Designing an antibody Fv against a MarR family regulator from Paludibacter

The target, a MarR family DNA-binding transcriptional regulator from Paludibacter, has this sequence: MIQEKDLYRIKGLLSNNLCSNLKSPFNKTASLRKIRISSEQFQVLGFLRKGKPMSQKRLCELTRRDKPSVTRLLDKLEAKSLVKREADVTDKRIKNISITELGIREFEKVSHITDDLIKSAMEDIDSNQLLIFNSVLNNILNNLAVKAN

The starting Fv, with heavy (H:) and light (L:) chains each numbered sequentially, is: VH: DVQLQESGPSLVKPSQTLSLTCSVTGDSIYGNHYSWIRKFPGNRLEYMGYVLESGNTFYNPSLKSRISITRDTSKNQYYLDLNSVTTEDTATYYCANLLLSYWGQGTLVTVSA VL: DIVLTQSPATLSVTPGNSVSLSCRASQSVGDYLHWYQQKSHESPRLLIKYATYRMSGIPSRFSGSGSGTDFTLSINSVETEDFGMYFCQQSSSEPLTFGGGTKLEIK

Computed backbone of the complex, before any changes:
Amino acid sequence: MIQEKDLYRIKGLLSNNLCSNLKSPFNKTASLRKIRISSEQFQVLGFLRKGKPMSQKRLCELTRRDKPSVTRLLDKLEAKSLVKREADVTDKRIKNISITELGIREFEKVSHITDDLIKSAMEDIDSNQLLIFNSVLNNILNNLAVKAN
Amino acid sequence: DVQLQESGPSLVKPSQTLSLTCSVTGDSIYGNHYSWIRKFPGNRLEYMGYVLESGNTFYNPSLKSRISITRDTSKNQYYLDLNSVTTEDTATYYCANLLLSYWGQGTLVTVSA
Amino acid sequence: DIVLTQSPATLSVTPGNSVSLSCRASQSVGDYLHWYQQKSHESPRLLIKYATYRMSGIPSRFSGSGSGTDFTLSINSVETEDFGMYFCQQSSSEPLTFGGGTKLEIK
């Protein structure tokens, strides 16, 4: 049975502490490698990485950001030639977003940094515990996805 | 992981069109974007071009309007057409993913009268 | 086009010794420089991406260094399976270009 202090700590880890502790070493390495994109821009490229065009509305849903926020991210990405925006063939009111070749390369480069960080974070953790942790995280994500729909 | 396999003729006559197929199985976390590369006798590699899943293409200017890269996403097949070939187009042709981390086994195409 | 010049063209080495292969770019490519191995009758095998990131499954005796215009692939304690061609490739500017290669052969 989970005690109240353990529940409070899990809440803190899931909501903020883990993200904050990964962000600093990511930013340091990204600065040394002169990475041109922010973590938020990396997330957007991640949703676009498969290469099929996607509406801005869909990006707002996936990122859980409002339209002005997504527009600013897309403006910056487009200025760096990492994405393209084109009017939809069937409905010209819809803008379709697609990743460019440069966007795919930049996504891959940043992915190496995140892979290294995650491997370091998991160093010397028992593999059975990591399997259990992965299962627990997937269950939590599934619970949240059901509630969001 | 991604697996790629080239297929097509091994002998093509000058002035004809060289047509090759790349058959792809598996998935990549980086999406479905594919390239063609060729290796000339004497170990010189030339990047020929790519097609993105969006349909956007790039062709090496050295090939000008002779090259076309197309796809059939329902079959996971990607095609190279090189028009008006000469003996200088004799090479081993590879398909690969955009990031050049997965390569097919290559197919030797000889252009000879 | 960015020209990549690899040297030496041929490198003869006794197994167990260490070697360094050079790649020079005609203009800066930042860290957008990658290394491949190609053995006879095989397709190219990606060894190193972005100058220094060794790919999964590549032995730790392979390492890369450099940035800008000068890059090195190092092989510590060469093994007999390492003989073959080595190519550098840049992805900083279109079209992507490859170096002329270095042949690593048994002495």

All structures and binding effects here are computed, not measured.

What is the predicted consequence of H:Ile29→Asp/H:Ser54→Lys for target engagement? Probably stronger engagement than with the starting design, so this becomes the reference, the design to beat. In CDR-H2, H:Ser54 made a backbone hydrogen bond with target Gly51 and lay against Pro53. The longer, positive lysine instead forms a salt bridge with target Glu86 and a hydrogen bond to Ser98. In CDR-H1, H:Asp29 keeps the isoleucine's backbone hydrogen bond to target Arg49. The new charge pair may help, but the mutations arrive together and neither can take the credit.

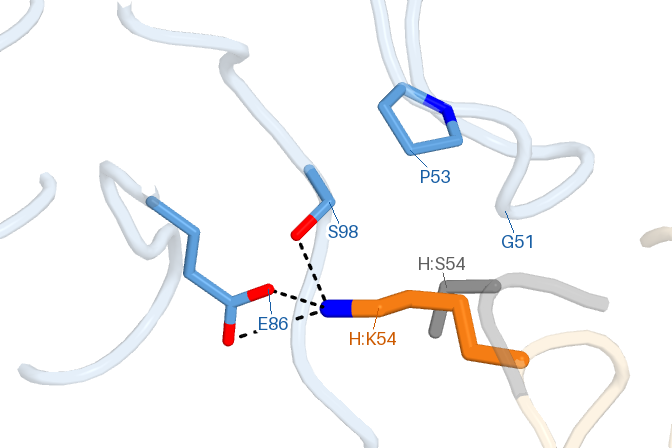
H:Ser54→Lys near target Gly51, Pro53, Glu86 and Ser98, with the old side chain gray, the new one orange and the target's residues blue. Here and below, any dashes link polar atoms that lie close in one sampled model; the discussion ignores those that don't recur across predictions.

Is the H:Ser28→Pro/H:Tyr30→Asp/H:His33→Phe/L:Tyr53→Phe design predicted to bind less well than the reference? Yes, less well, and it is set aside. In CDR-H1, proline loses the backbone hydrogen bond from H:Ser28 to target Lys50, and the short H:Asp30 gives up the tyrosine's packing against target Phe107 and Glu108. H:Phe33 still touches target Ile104 and adds Lys50 and Gly51. In CDR-L2, L:Phe53 keeps the tyrosine's contacts with target Arg33, His112, Ile113 and Asp116, so the heavy-chain losses seem the likelier cause.

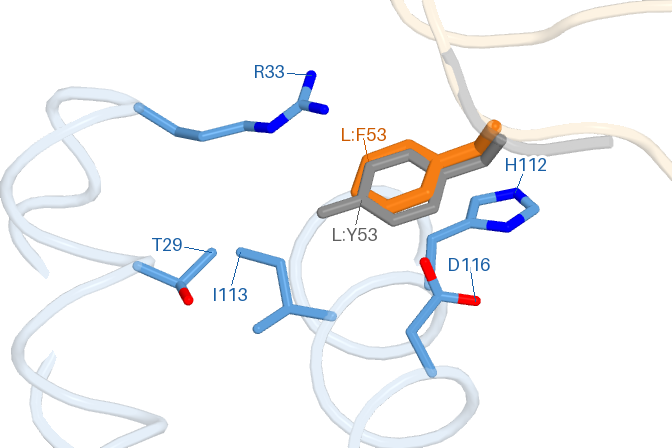
L:Tyr53→Phe beside target Arg33, His112, Ile113 and Asp116.

If we swap in H:Leu52→Ile/H:Leu98→Ser/L:Thr52→Pro/L:Tyr53→Leu, does the modelled hold on the target change? Yes, it loosens greatly, and the reference stays. H:Leu98, in CDR-H3, rested against Glu101 and Ile104 on a target helix, whereas the small serine makes no lasting contact. L:Pro52 lacks the threonine's hydroxyl and loses its hydrogen bond to target Arg33. L:Leu53 still reaches target His112 and Ile113, but not Arg33 or Asp116. H:Ile52, like the leucine, only grazes target Glu101. The losses in both chains plausibly add up.

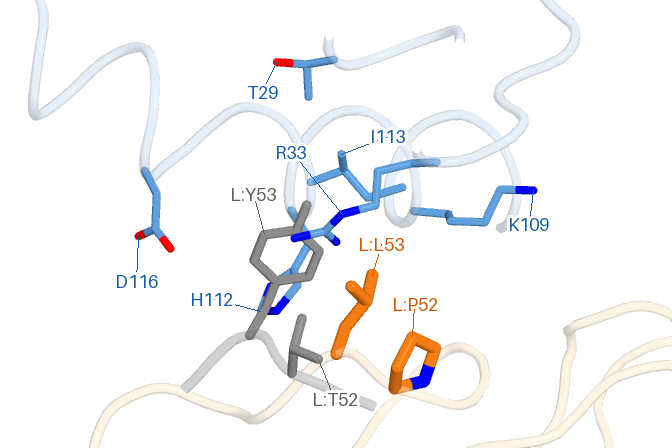
L:Tyr53→Leu and L:Thr52→Pro near target Arg33, His112, Ile113 and Asp116.

Is the interaction likely to be reinforced by H:Asp29→Val/H:Leu99→Lys/L:Thr52→Glu/L:Glu94→Asn? No, it is predicted to be badly undermined, and the design is dropped. No reliable binding arrangement emerges, so only the old contacts can guide us. H:Leu99 sat against target Ile104, Arg105 and Glu108, where a charged lysine may fit poorly. Also altered are the residues that hydrogen-bonded to target Arg49 (H:Asp29) and Arg33 (L:Thr52), and L:Glu94, which lay near the like-charged target Glu101.

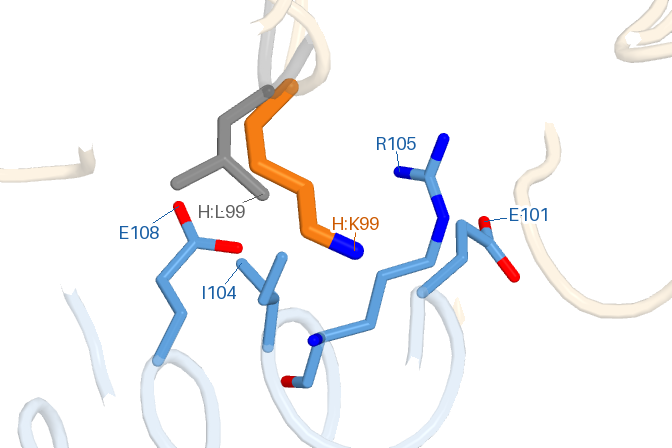
H:Leu99→Lys laid onto the reference pose, near target Glu101, Ile104, Arg105 and Glu108.

What is the predicted effect of L:Tyr50→His/L:Leu96→Met on target engagement? Probably weaker engagement, so neither mutation is kept. L:Tyr50, in CDR-L2, hydrogen-bonds to target Glu108 and the backbone of Arg105, while its ring lies against Glu108, Lys109 and His112. The shorter histidine keeps a backbone hydrogen bond to target Arg33 and some packing, but loses the other hydrogen bonds and the His112 contact. In CDR-L3, L:Met96 packs against target Arg105, which the leucine only brushed. Losing the tyrosine's reach is the more plausible cost.

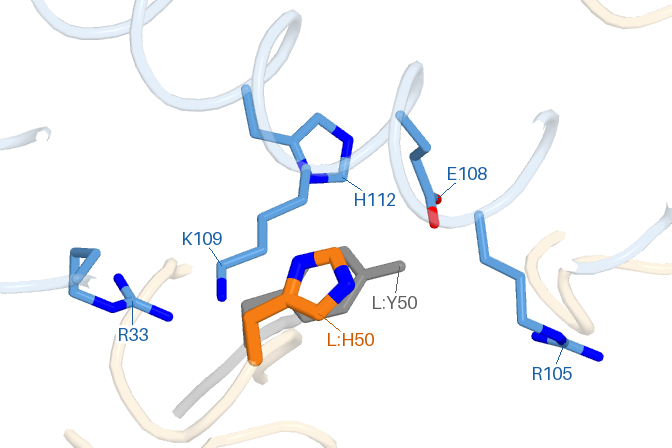
L:Tyr50→His among target Arg33, Arg105, Glu108, Lys109 and His112.

Is the H:Lys54→Ser/H:Leu99→His design expected to bind less well than the reference? Yes, much less well, and it is discarded. H:Ser54 gives up the lysine's links to target Glu86 and Ser98 and just skims Gly51. H:His99 still touches target Ile104 and Glu108, even hydrogen-bonding to the latter, but leaves Arg105. Serine at this position was already present in the starting design, which casts some suspicion on the histidine: a new hydrogen bond may not repay the loss of leucine's nonpolar fit.

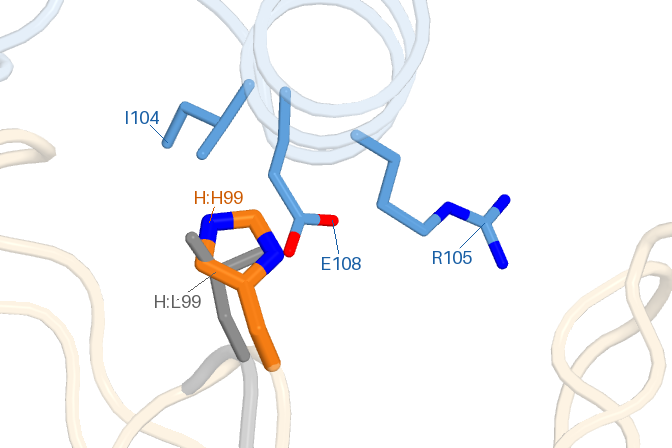
H:Leu99→His beside target Ile104, Arg105 and Glu108.

With H:Asn32→Asp/L:Glu94→Gln, is the binder predicted to hold on any differently? Not really; it holds about as before, and the reference is unchanged. In CDR-L3, neutral L:Gln94 replaces a like-charge encounter with target Glu101 by a hydrogen bond. In CDR-H1, H:Asp32 stays at the fringe of target Lys50, as the asparagine did. The chemistry looks favorable, and the contacts do not explain why no gain follows.

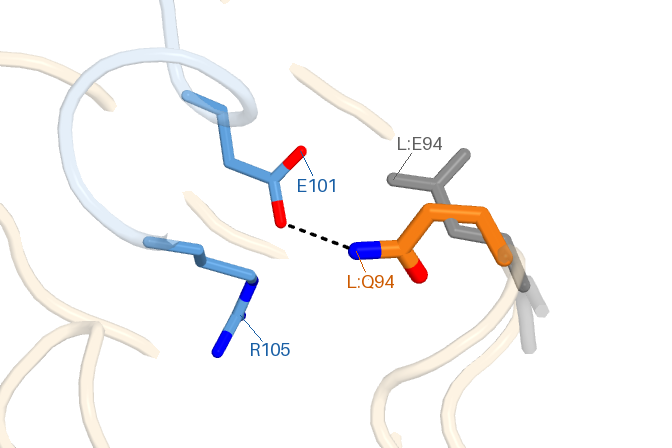
L:Glu94→Gln near target Glu101 and Arg105.

Are L:Tyr50→Leu/L:Thr52→Ala likely to reinforce the interaction? No, they are predicted to weaken it severely, and both are left behind. Of the tyrosine's many partners, L:Leu50 retains only target Lys109, and L:Ala52 cannot supply the threonine's hydrogen bond to target Arg33. L:Tyr53 picks up a hydrogen bond to that arginine, apparently too little to compensate. This charged stretch of the target seems to need polar groups from CDR-L2 as well as packing.

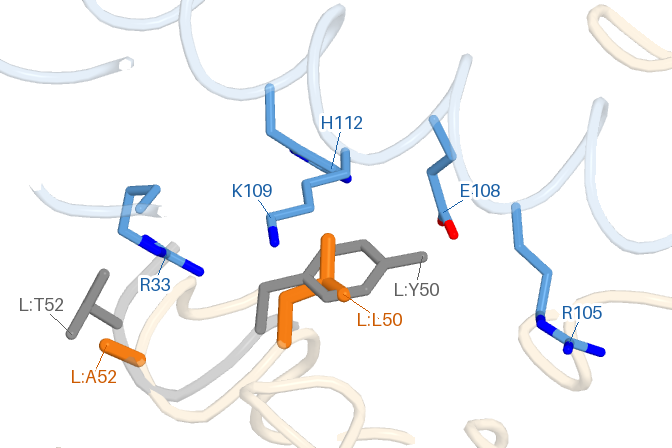
L:Tyr50→Leu and L:Thr52→Ala near target Arg33, Arg105, Glu108, Lys109 and His112.

What do you predict for target engagement after H:Ser28→Trp/H:Leu98→Gly/H:Leu99→Gln/L:Tyr32→Leu? Probably far weaker engagement, so the reference stands. The complex cannot be modelled with confidence. The design removes both CDR-H3 leucines that covered target Ile104, along with the L:Tyr32 hydroxyl that bonded to target Glu106, and it puts a bulky tryptophan where H:Ser28 met target Lys50. Stripping the leucines could be costly, although the effects cannot be separated.

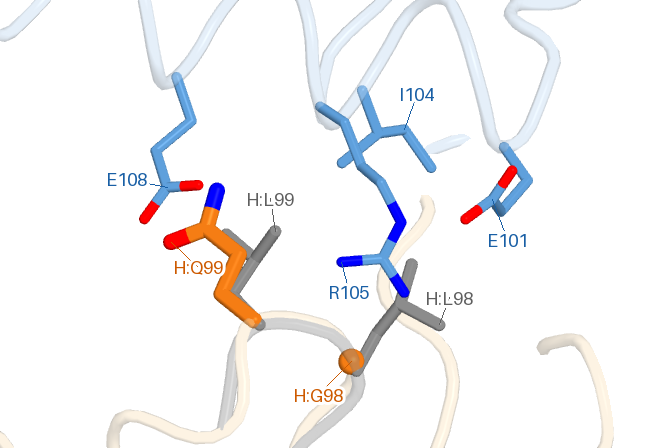
H:Leu99→Gln and H:Leu98→Gly laid onto the reference pose, near target Glu101, Ile104, Arg105 and Glu108.

Is the H:Glu53→Ala/H:Lys54→Ser/L:Tyr53→Phe/L:Glu94→Gln design predicted to bind less well than the reference? No, it binds better in the prediction and becomes the new reference. H:Glu53 lay against target Lys52, whereas the small alanine settles against Gly51. H:Ser54 trades the lysine's bonds with target Glu86 and Ser98 for a backbone hydrogen bond with Gly51 and packing on Pro53. L:Phe53 preserves the tyrosine's packing, and L:Gln94 again hydrogen-bonds to target Glu101 in place of a repulsion. Small CDR-H2 residues may let the two loops sit closely, but no single mutation is isolated. The lysine's salt bridge is evidently dispensable here, which points further toward H:His99 as the earlier problem.

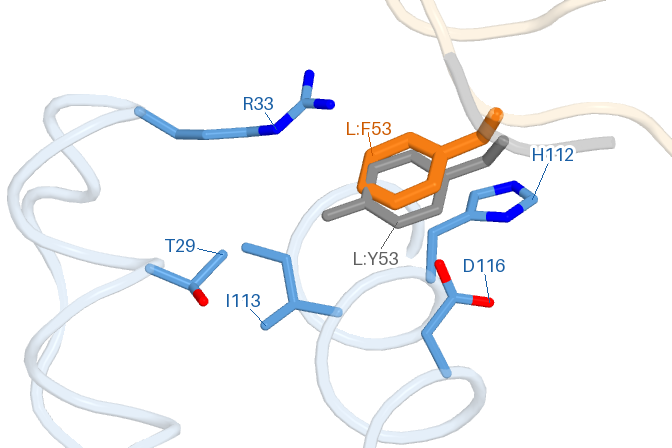
L:Tyr53→Phe against target Arg33, His112, Ile113 and Asp116.

If we introduce H:Asn32→Asp/L:Gly30→Asp, does the modelled grip change? Yes, it tightens, and this design takes over as the reference. In CDR-L1, L:Gly30 had no stable contact, while the aspartate forms a salt bridge with target Lys34. H:Asp32 now packs against target Lys50, which the asparagine hardly reached. CDR-H1 also changes its contacts: H:Gly31 gains a backbone hydrogen bond with target Gly51, while those to Arg49 and Lys50 from H:Asp29 and H:Ser28 disappear. Both new acids suit their lysine neighbors. H:Asn32→Asp brought no gain in its earlier pairing, which hints at a role for L:Asp30, though the background differs.

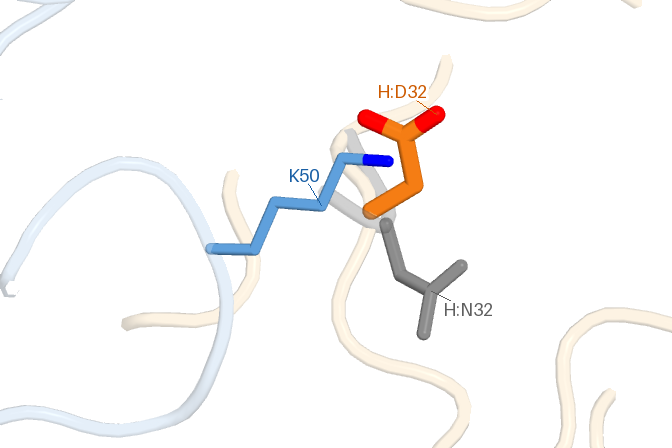
H:Asn32→Asp beside target Lys50.

Is the interaction likely to be strengthened by H:Leu98→Lys/L:Phe53→Tyr? No, it is predicted to suffer greatly, and the design is not adopted. There is no dependable model of the complex. Tyrosine at L:53 served in earlier references, touching the same target residues as phenylalanine, so the lysine is the stronger suspect. H:Leu98 packed against target Glu101 and Ile104. Although a lysine might pair with the glutamate, it would bring a charge to what appears to be a nonpolar contact.

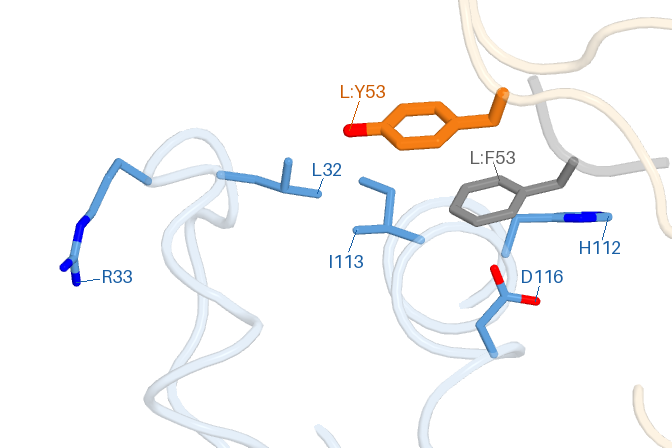
L:Phe53→Tyr near target Arg33, His112, Ile113 and Asp116.

What is the expected consequence of H:Leu52→Glu/H:Ser54→Asp/L:Tyr50→Arg/L:Phe53→Ala for engagement? Probably much weaker engagement, and the reference is retained. The predicted placement is too uncertain to read new contacts from. Acids replace the CDR-H2 residues that lay against target Thr100 and Pro53, and CDR-L2 loses the rings that flanked target His112. Arginine at L:50 could in principle pair with target Glu108, but would also face the positive Arg33, Arg105 and Lys109. Any of these changes may contribute.

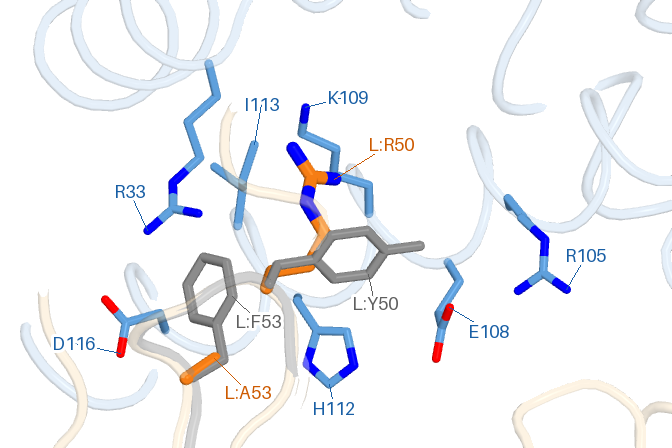
L:Tyr50→Arg and L:Phe53→Ala laid onto the reference pose, near target Arg33, Arg105, Glu108, Lys109 and His112.

Is the H:Ala53→His/L:Leu96→Glu design predicted to bind less well than the reference? Yes, less well, so it is not carried forward. H:His53 keeps the alanine's contact with target Gly51 and adds Lys52. L:Leu96 packed against target Arg105; the glutamate forms a salt bridge with it but also comes close to the negative Glu101. That repulsion may cancel the benefit, though the bulkier histidine could share the blame.

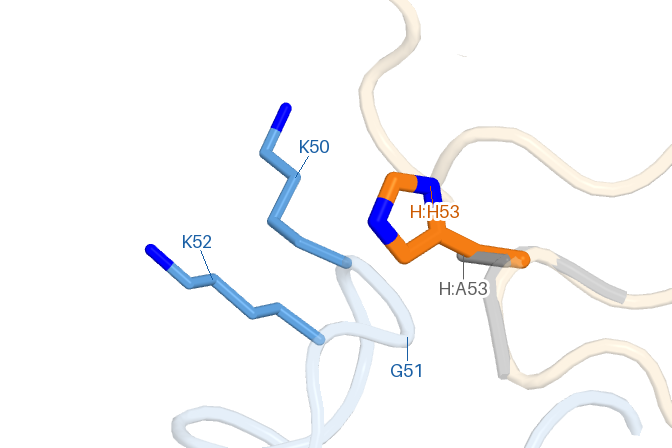
H:Ala53→His beside target Lys50, Gly51 and Lys52.

The best design overall carries H:Ile29→Asp/H:Asn32→Asp/H:Glu53→Ala/L:Gly30→Asp/L:Tyr53→Phe/L:Glu94→Gln, with H:Ser54 restored. It has a confidently modelled interface and is predicted to bind far better than the starting design.

Its sequence is: VH: DVQLQESGPSLVKPSQTLSLTCSVTGDSDYGDHYSWIRKFPGNRLEYMGYVLASGNTFYNPSLKSRISITRDTSKNQYYLDLNSVTTEDTATYYCANLLLSYWGQGTLVTVSA VL: DIVLTQSPATLSVTPGNSVSLSCRASQSVDDYLHWYQQKSHESPRLLIKYATFRMSGIPSRFSGSGSGTDFTLSINSVETEDFGMYFCQQSSSQPLTFGGGTKLEIK

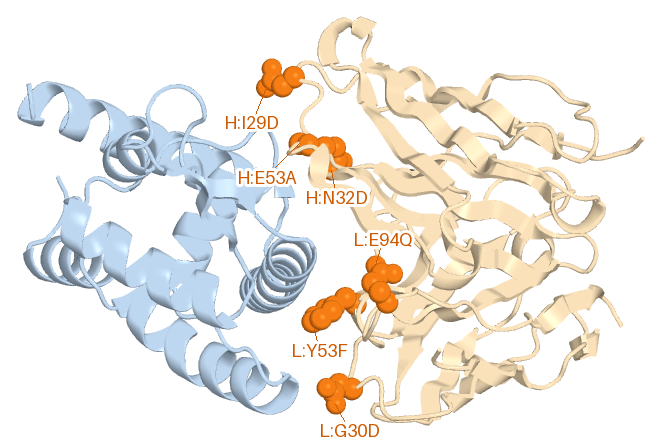
The whole final complex, with the target pale blue, the binder pale orange and the side chains that differ from the start as orange spheres.

The predictions favor a binder anchored along the target helix from Glu101 to Asp116, with the caution that every mutation was tested in company. H:Leu98 and H:Leu99 provide nonpolar cover for target Ile104, and every design replacing either is predicted to bind much more weakly. L:Tyr50 supplies both a ring and a hydroxyl around target Arg105, Glu108, Lys109 and His112, and L:Lys49 pairs with Glu108. L:Thr52 offers a hydroxyl to target Arg33, while L:53 is best left aromatic, with phenylalanine sufficient.

At the edges, the predictions favor aspartates at L:30, L:31 and H:32 facing target Arg33, Lys34, Lys50 and Lys109, small residues at H:53 and H:54 against the target's Gly51 loop, and neutral L:Gln94 and L:Leu96 beside target Glu101 and Arg105. They argue against shrinking the CDR-H3 leucines or making them polar, removing the CDR-L2 rings, and placing an acid near target Glu101, even when it buys a salt bridge.